Interviewer: This site on an HTH merR-type domain-containing protein mixes exposed tyrosine and aliphatic side chains with arginines, a lysine and a glutamate. How does a binder cover the greasy parts while accommodating the charges beside them?

The target sequence is: MPETRPAMGIGELARQAGCKPETVRYYERIGLLQAATRTEGGQRRYGEHAVRRLTFIRHARDFGFSVPAVRELLAMSDRPDMPCQEVDAIARHHLEKVESRLQRLSALRDELRRMVDQCAGGKVENCRIIEALSAPGRLD

The starting minibinder, 75 residues long, is: SPRIMRRLMLLGRMLLRDKFPEYFDDFDVEEEEDEDNGPLNDEEDSLVDQVVKVILAAKSFEEAVAGLMRVLRKA

Folding the sequences together gives this model.
């Protein structure tokens, strides 16, 4: 018989969120991720909520949010009694950071697009990617 | 073993960056990807716990690095 909803282990959780098992252990230890329940054999078990939470943490960290910033963002989900004005202030602060990051990523995307378009023209001698990758530590 | 050593070093760097960000530049903070995502045995899990514990307990960057190096010597 197939199990209808088996709890997953730390390896499967890590794989689904795109991180290493030791990263899951770290986030558990600092309280960003709730402690796993354990089987009779002492093995960690996680549900779908853990996957969503870990994926959020990983993406926020990838975008450059600090651990304290991630903790603050998670607090809005973890504390439904938080005053609306406090939620608004937290969200506005982080929205400004996200908008600034998007601006910088947009500029990088536009630069990479130009490089790809130059290479799609088919001439290696016109490709600025090689020149950019050879960027100077030593130019005359 | 060299494999667990590398995973502990990468973990330690992530923790050091998170706790002492003033010692790391924003653009120098890249997580190296590493093919080894396999499970850890009990001894390796204990080393992971030790890395987390020594860095979180440290009161300074220098103390955290010293603690990390002590754990790495066990690996």
């Amino acid at each position: 018989m197939p199990e209808t909803r088996p709890a997953m282990g730390i390896g499967e959780l890590a794989r689904q969120a795109g991180c290493k098992p030791e990263t899951v252990r770290y986030y558990e230890r600092i309280g960003l991720l709730q402690a796993a329940t354990r089987t009779e054999g002492g093995q960690r078990r996680y549900g779908e909520h853990a996957v969503r939470r870990l994926t959020f943490i990983r993406h926020a960290r990838d975008f450059g949010f600090s651990v304290p910033a991630v903790r603050e963002l998670l607090a809005m989900s973890d504390r439904p009694d938080m005053p609306c004005q406090e939620v608004d202030a937290i969200a506005r602060h982080h929205l400004e950071k996200v908008e600034s990051r998007l601006q910088r990523l947009s500029a990088l995307r536009d630069e990479l697009r130009r490089m790809v378009d130059q290479c799609a023209g088919g001439k290696v001698e016109n490709c600025r990617i090689i020149e950019a990758l050879s960027a100077p530590g030593r130019l005359d | 073993s060299p494999r667990i050593m590398r995973r502990l070093m990468l973990l330690g760097r992530m923790l050091l960056r998170d706790k002492f960000p003033e010692y790391f530049d924003d653009f120098d903070v890249e997580e190296e990807e590493d093919e080894d995502n396999g499970p850890l045995n009990d001894e390796e899990d204990s080393l992971v716990d030790q890395v987390v514990k020594v860095i979180l307990a440290a009161k300074s960057f220098e103390e955290a690095v010293a603690g990390l190096m002590r754990v790495l010597r066990k690996a």

Designer: It presents two helices and the long loop between them. All structures here are computed, and every verdict on binding is a prediction drawn from a modeled interface, with nothing measured. Each step is compared with the reference, meaning the best design so far.

Interviewer: What happens with V52I, in the binder's second helix?

Designer: Predicted binding is improved, and this becomes the reference. Val52 rests against the target's Tyr26 and Arg29. Isoleucine keeps both and also reaches Arg25. An arginine's hydrocarbon stem offers a surface for packing, so the added carbon plausibly makes the fit more complete.

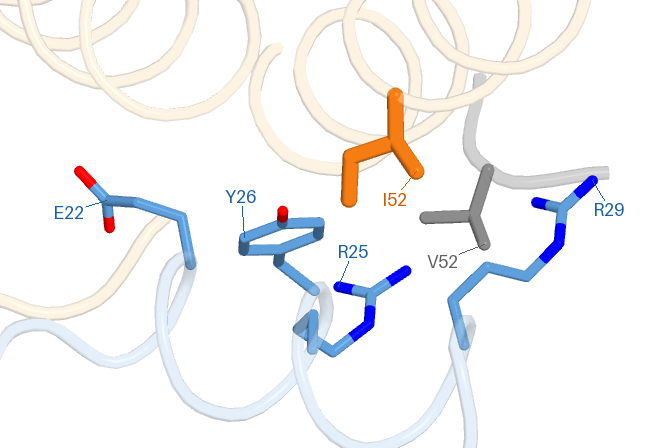
V52I is shown with the old side chain in gray, the new one in orange, and target Glu22, Arg25, Tyr26 and Arg29 in blue. Dashes in these pictures mark polar contacts in a single prediction; the description keeps to bonds found in a majority of the models.

Interviewer: How about M14S in the first helix, with F27W in the loop?

Designer: That variant is expected to be a weaker binder. Met14 lies against target Thr23 and Tyr26, whereas the short, polar serine makes no lasting contact. At binder position 27, the ring trades target Leu108 for Leu105. Lost methionine packing is a plausible cost, but the mutations cannot be judged separately.

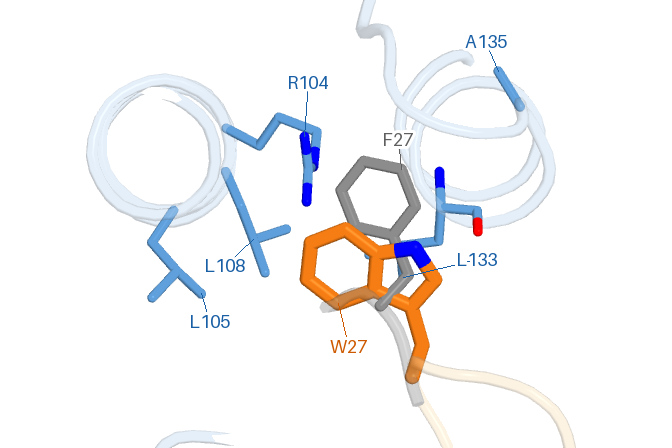
F27W is shown near target Arg104, Leu105 and Leu108.

Interviewer: What do the loop mutations Y23F and D26I do?

Designer: They leave predicted binding about the same, so the reference stays. Neither binder position holds a steady contact with the target in this comparison, before or after becoming more hydrophobic.

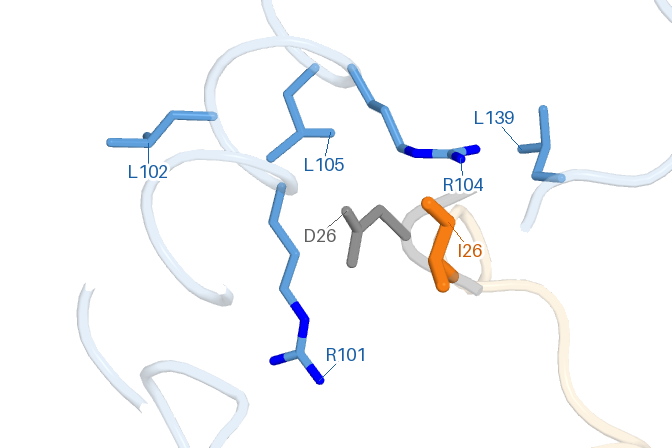
D26I appears with target Arg101, Arg104 and Leu105.

Interviewer: And L15I, in the first helix?

Designer: It is expected to be a stronger binder, and Ile15 joins Ile52 in the reference. Both leucine and isoleucine touch target Tyr26, so the contacts alone do not explain the gain. Moving the branch closer to the backbone may suit the ring's surface better.

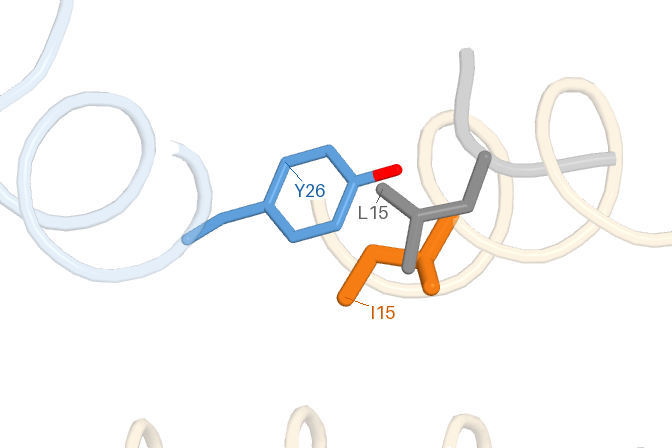
L15I is shown beside target Tyr26.

Interviewer: What about L11V with V48M, one in each helix?

Designer: Predicted binding is reduced. Binder residue 11 still meets target Glu22, and residue 48 still meets Glu22 and Arg25. Elsewhere, binder Asn37 gains contact with target Pro21, Leu56 with Arg29, and Asp45 forms a backbone hydrogen bond with Arg25, while binder Asp36 loses its backbone hydrogen bond with target Lys20. New contacts need not add up to a better interface, and this step alone cannot assign the blame.

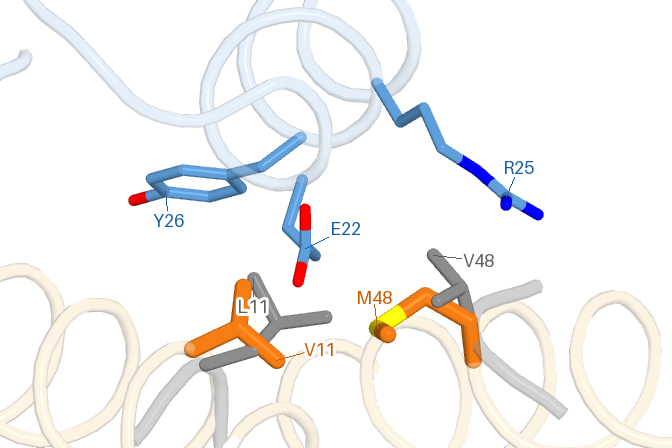
V48M and L11V are shown with target Glu22, Arg25 and Tyr26.

Interviewer: How does L11Y fare by itself?

Designer: A weaker binder is expected. Tyrosine keeps leucine's contact with target Glu22, hydrogen bonds to that residue's backbone and reaches Tyr26. However, binder Ile52 loses its own contact with Tyr26, suggesting that the bulky ring disturbs the neighboring fit.

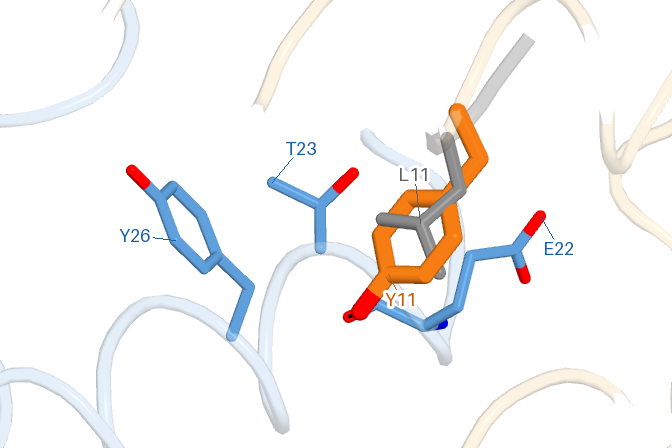
L11Y appears beside target Glu22, Thr23 and Tyr26.

Interviewer: What follows from R7Y, also in the first helix?

Designer: Predicted binding is greatly reduced. Binder Arg7 forms a salt bridge with target Glu22, despite sitting near the positive Lys20. The tyrosine variant cannot be placed reliably, so its contacts are unknown. I infer that the attraction to Glu22 outweighs any repulsion from Lys20.

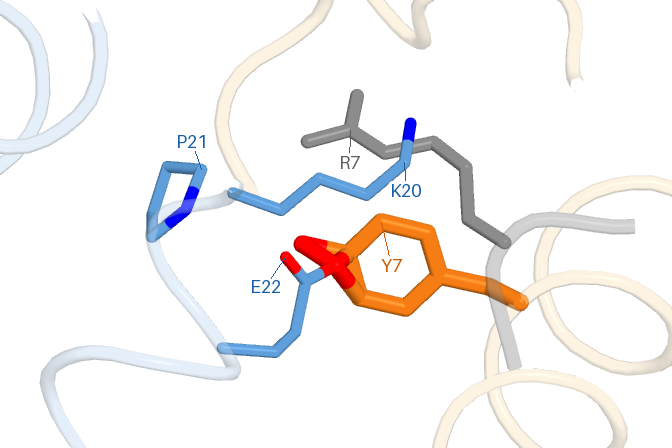
R7Y is shown with target Lys20, Pro21 and Glu22.

Interviewer: And D45V, in the second helix?

Designer: Predicted binding is essentially unchanged, and the reference keeps Asp45. Its salt bridge with target Arg25 gives way to nonpolar contact between valine and the same arginine. The packing may compensate, or that charge pair may contribute little.

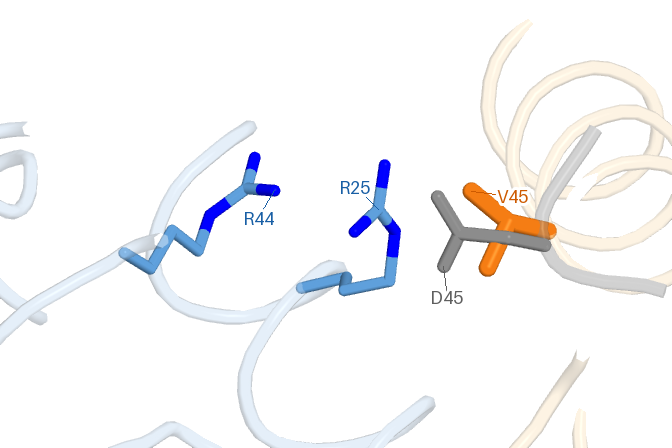
D45V is drawn with target Arg25 and Arg44.

Interviewer: What does L40R do in the loop?

Designer: It reduces predicted binding. Leu40 only grazes target Glu22, and arginine finds no stable partner, although binder Asp45 gains a backbone hydrogen bond with target Arg25. These contacts do not clearly explain the loss, though extra positive charge near Arg25 could be unfavorable.

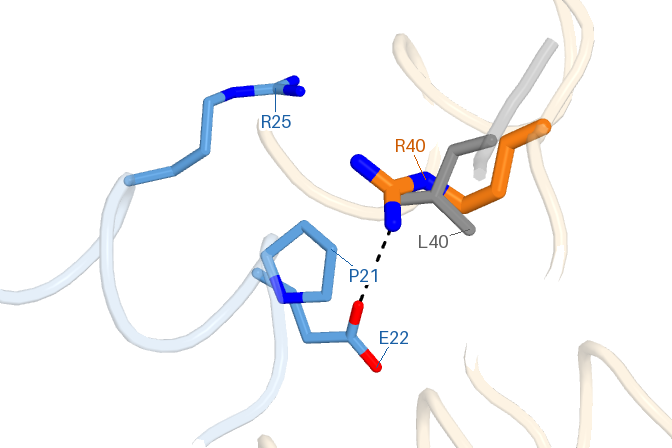
L40R is shown near target Pro21, Glu22 and Arg25.

Interviewer: How about D18N, in the first helix?

Designer: This is expected to be a weaker binder. Asp18 hydrogen bonds to target Tyr26, nestles against that ring and Val67, and forms a salt bridge with Arg61. Asparagine hydrogen bonds to Tyr26 and Arg61 and still touches Val67, but loses the charge pairing and the ring packing. Since the side chains are similar in size, the negative charge probably matters.

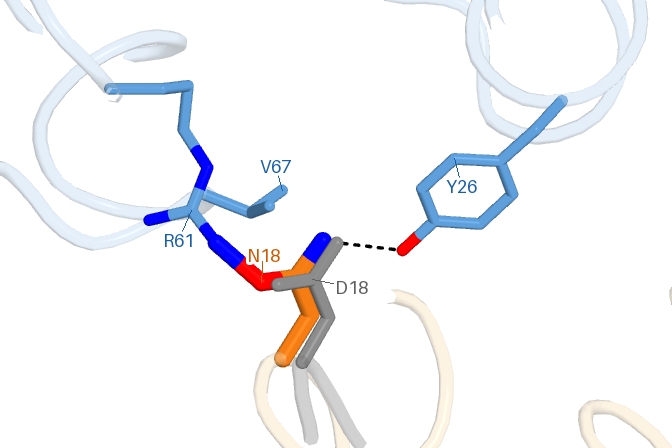
D18N appears among target Tyr26, Arg61 and Val67.

Interviewer: Returning to the second helix, what about I52L?

Designer: Predicted binding holds roughly level, so Ile52 stays. Leucine gives up target Arg29 but retains Arg25 and Tyr26. Both larger side chains reach Arg25, which the original valine does not, consistent with that contact being useful.

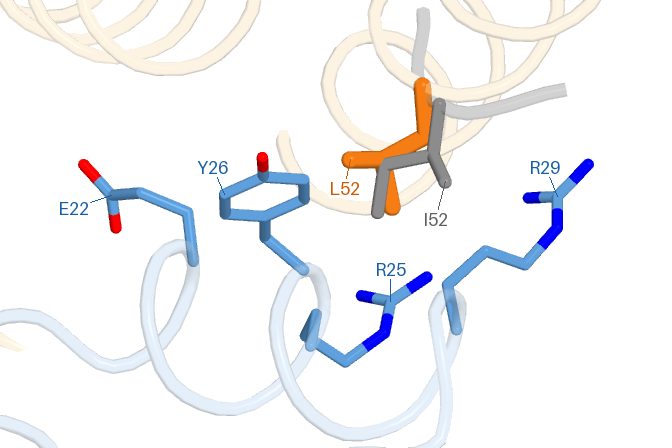
I52L is shown with target Glu22, Arg25, Tyr26 and Arg29.

Interviewer: And F27Y, in the loop?

Designer: There is no appreciable change in predicted binding, and Phe27 is retained. Phenylalanine touches target Leu108, while tyrosine has no persistent contact. That patch therefore seems to contribute little.

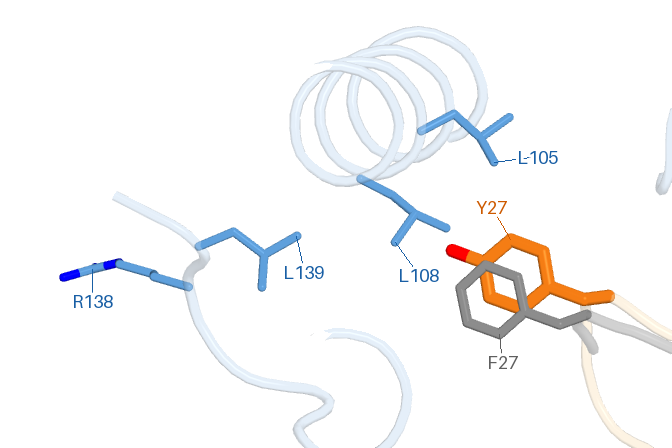
F27Y is drawn near target Leu105, Leu108, Arg138 and Leu139.

Interviewer: What comes of V54A, in the second helix?

Designer: Predicted binding is about the same, and the mutation is not kept. Neither valine nor alanine steadily engages the target here, so trimming the side chain removes no direct interaction.

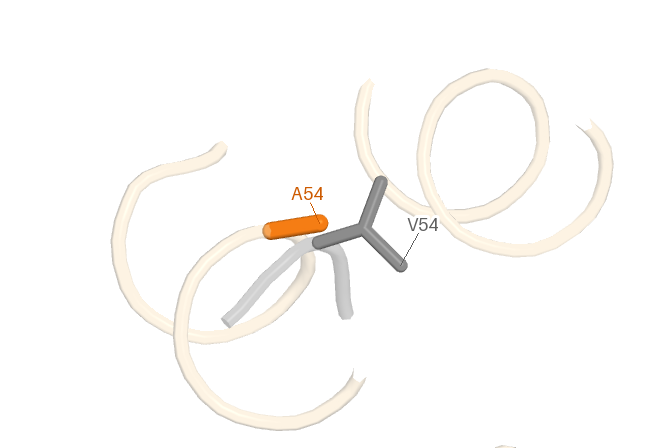
V54A is shown with no target residue close enough to draw.

Interviewer: What about M14Y and D18Y together, in the first helix?

Designer: The pair is expected to make a far weaker binder. In the reference, Met14 covers target Thr23 and Tyr26, while Asp18 engages Tyr26, Arg61 and Val67. The variant has no dependable modeled arrangement. Crowding by the rings and loss of the charge are both possible causes.

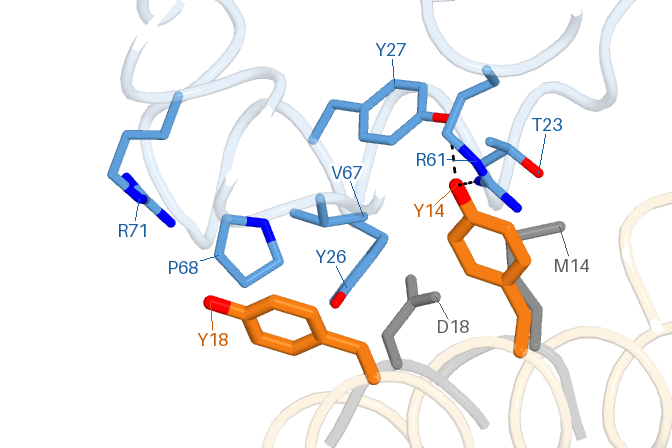
M14Y and D18Y appear with target Thr23, Tyr26, Arg61 and Val67.

Interviewer: How does V48M do alone?

Designer: It leaves predicted binding effectively unchanged, so Val48 remains. Methionine keeps valine's contact with target Glu22 and loses the one with Arg25. This suggests that the earlier loss with L11V and V48M comes from shortening binder Leu11, or from the combination.

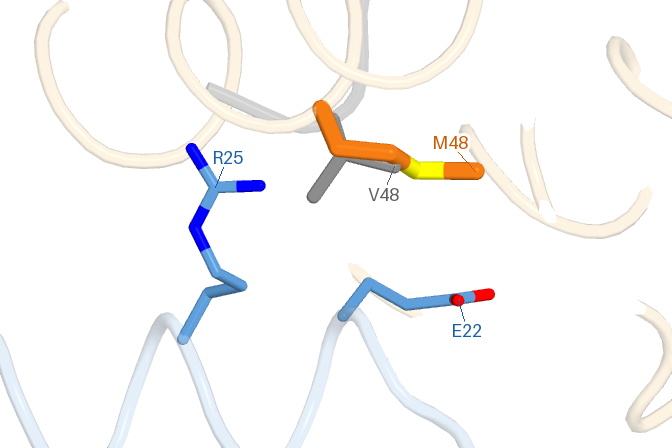
V48M is shown beside target Glu22 and Arg25.

Interviewer: And D45G with K53T, both in the second helix?

Designer: Predicted binding is improved, and both enter the reference. Binder Lys53 lies against target Arg29, bringing positive charges together, whereas threonine hydrogen bonds to that arginine. At binder position 45, the salt bridge with target Arg25 becomes a backbone hydrogen bond. Relief of repulsion is an appealing explanation, but neither mutation appears alone, so the credit belongs to the pair.

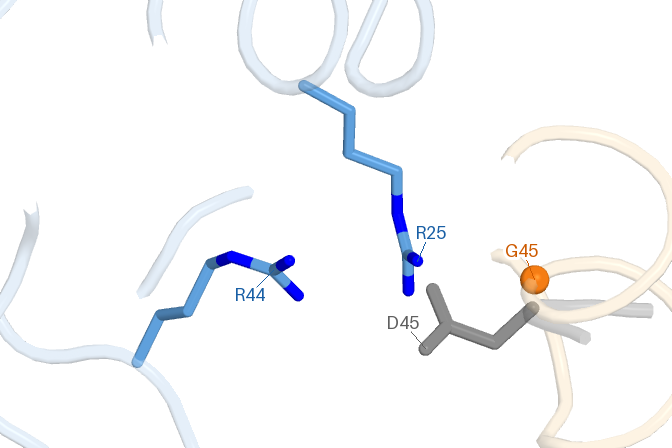
D45G is drawn with target Arg25 and Arg44.

Interviewer: What happens with R7G in the first helix and L40S in the loop?

Designer: Predicted binding is sharply reduced. Glycine only brushes target Glu22, with the salt bridge gone. Serine loses the contacts that Leu40 makes with target Pro21 and Glu22 in this reference. The binder's Asp34, Asp36 and Asn37 also lose their hydrogen bonds with target Lys20, suggesting that the disturbance spreads along the loop. Either mutation could contribute.

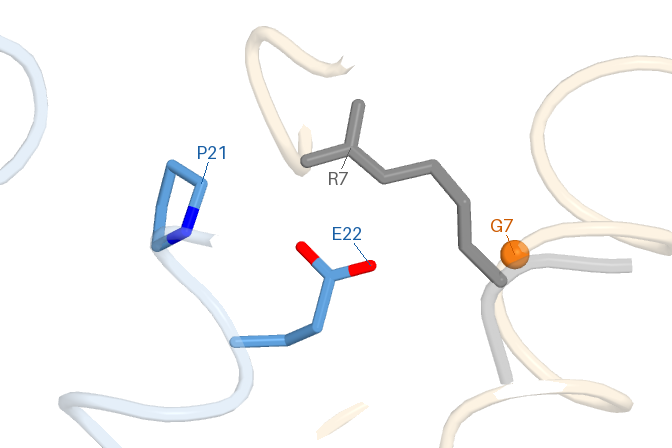
R7G appears near target Pro21 and Glu22.

Interviewer: How about D18I?

Designer: A much weaker binder is expected. The model cannot settle on a placement for this variant. Isoleucine can supply neither aspartate's hydrogen bond to target Tyr26 nor its salt bridge with Arg61, which probably matters more than offering a greasy neighbor to Val67.

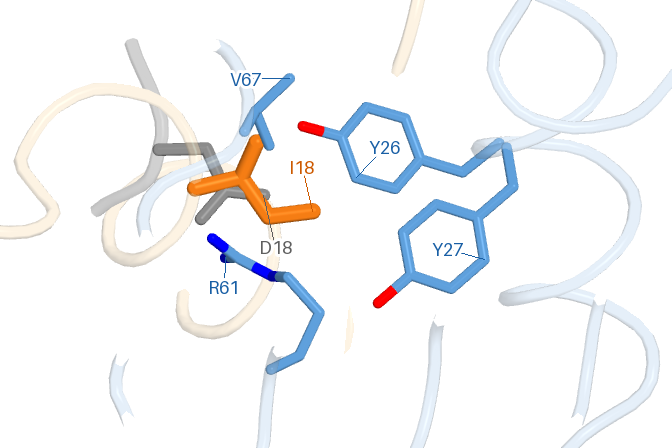
D18I is overlaid on the earlier design's pose, with target Tyr26, Tyr27, Arg61 and Val67.

Interviewer: And D18V combined with F27M?

Designer: Here too, predicted binding is greatly reduced. The reference has Asp18 paired with target Arg61 and Phe27 against target Leu105 and Leu108, but the variant's geometry is too uncertain to read. The other mutations of Asp18 make its loss the likelier cause, though F27M is not isolated.

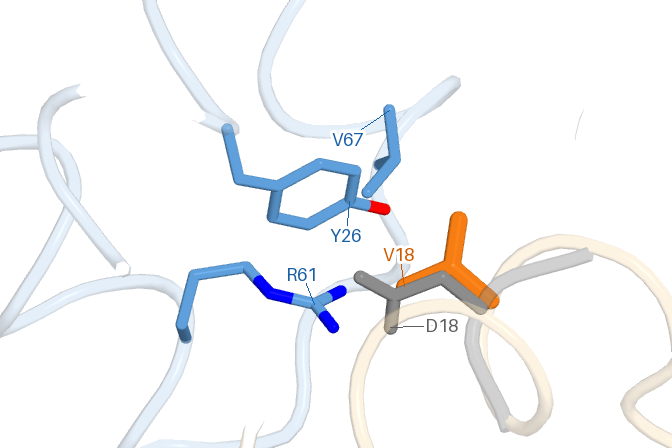
D18V is overlaid on the earlier design's pose, with target Tyr26, Arg61 and Val67.

Interviewer: Which design comes out best overall?

Designer: The one carrying L15I, D45G, V52I and K53T. It is expected to be a far stronger binder than the start, and its interface is modeled with confidence.

Its sequence is: SPRIMRRLMLLGRMILRDKFPEYFDDFDVEEEEDEDNGPLNDEEGSLVDQVITVILAAKSFEEAVAGLMRVLRKA

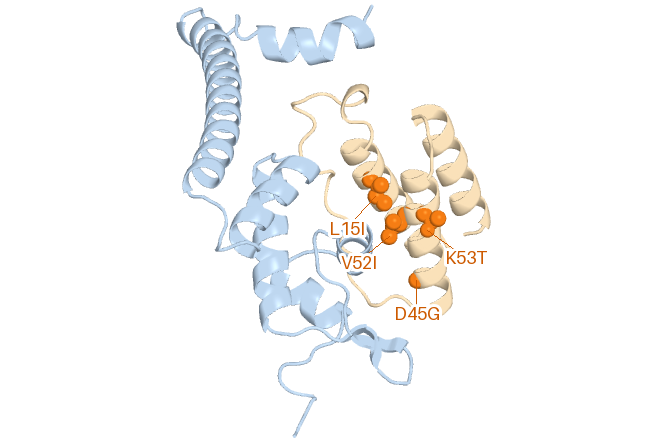
The final complex shows the target in pale blue and the binder in pale orange, with side chains that differ from the start as orange spheres.

Interviewer: So what does this target want from a binder?

Designer: The predictions favor charged anchors on the first helix: Arg7 facing target Glu22, and Asp18 facing target Arg61 and Tyr26. Between them, they favor nonpolar side chains of moderate size, with Leu11, Met14 and Ile15 covering target Glu22, Thr23 and Tyr26.

On the second helix, they favor isoleucine or leucine at position 52, against target Arg25 and Tyr26, and Gly45 together with Thr53, hydrogen bonding to target Arg25 and Arg29. In the loop, they favor keeping Leu40. The final model also pairs binder Asp49 with target Arg25, Leu56 with Ile30, and the loop's Asp34, Asp36 and Asn37 with Lys20, though no step mutates those binder residues. Binder positions 23, 26, 27, 48 and 54 each tolerate at least one substitution, even though Asp26 pairs with target Arg104 in the final model.

The predictions disfavor removing either anchor's charge, even with a similarly shaped amide at position 18. They also argue against tyrosine at position 11, arginine at position 40 and, less certainly, smaller side chains at positions 11 and 14.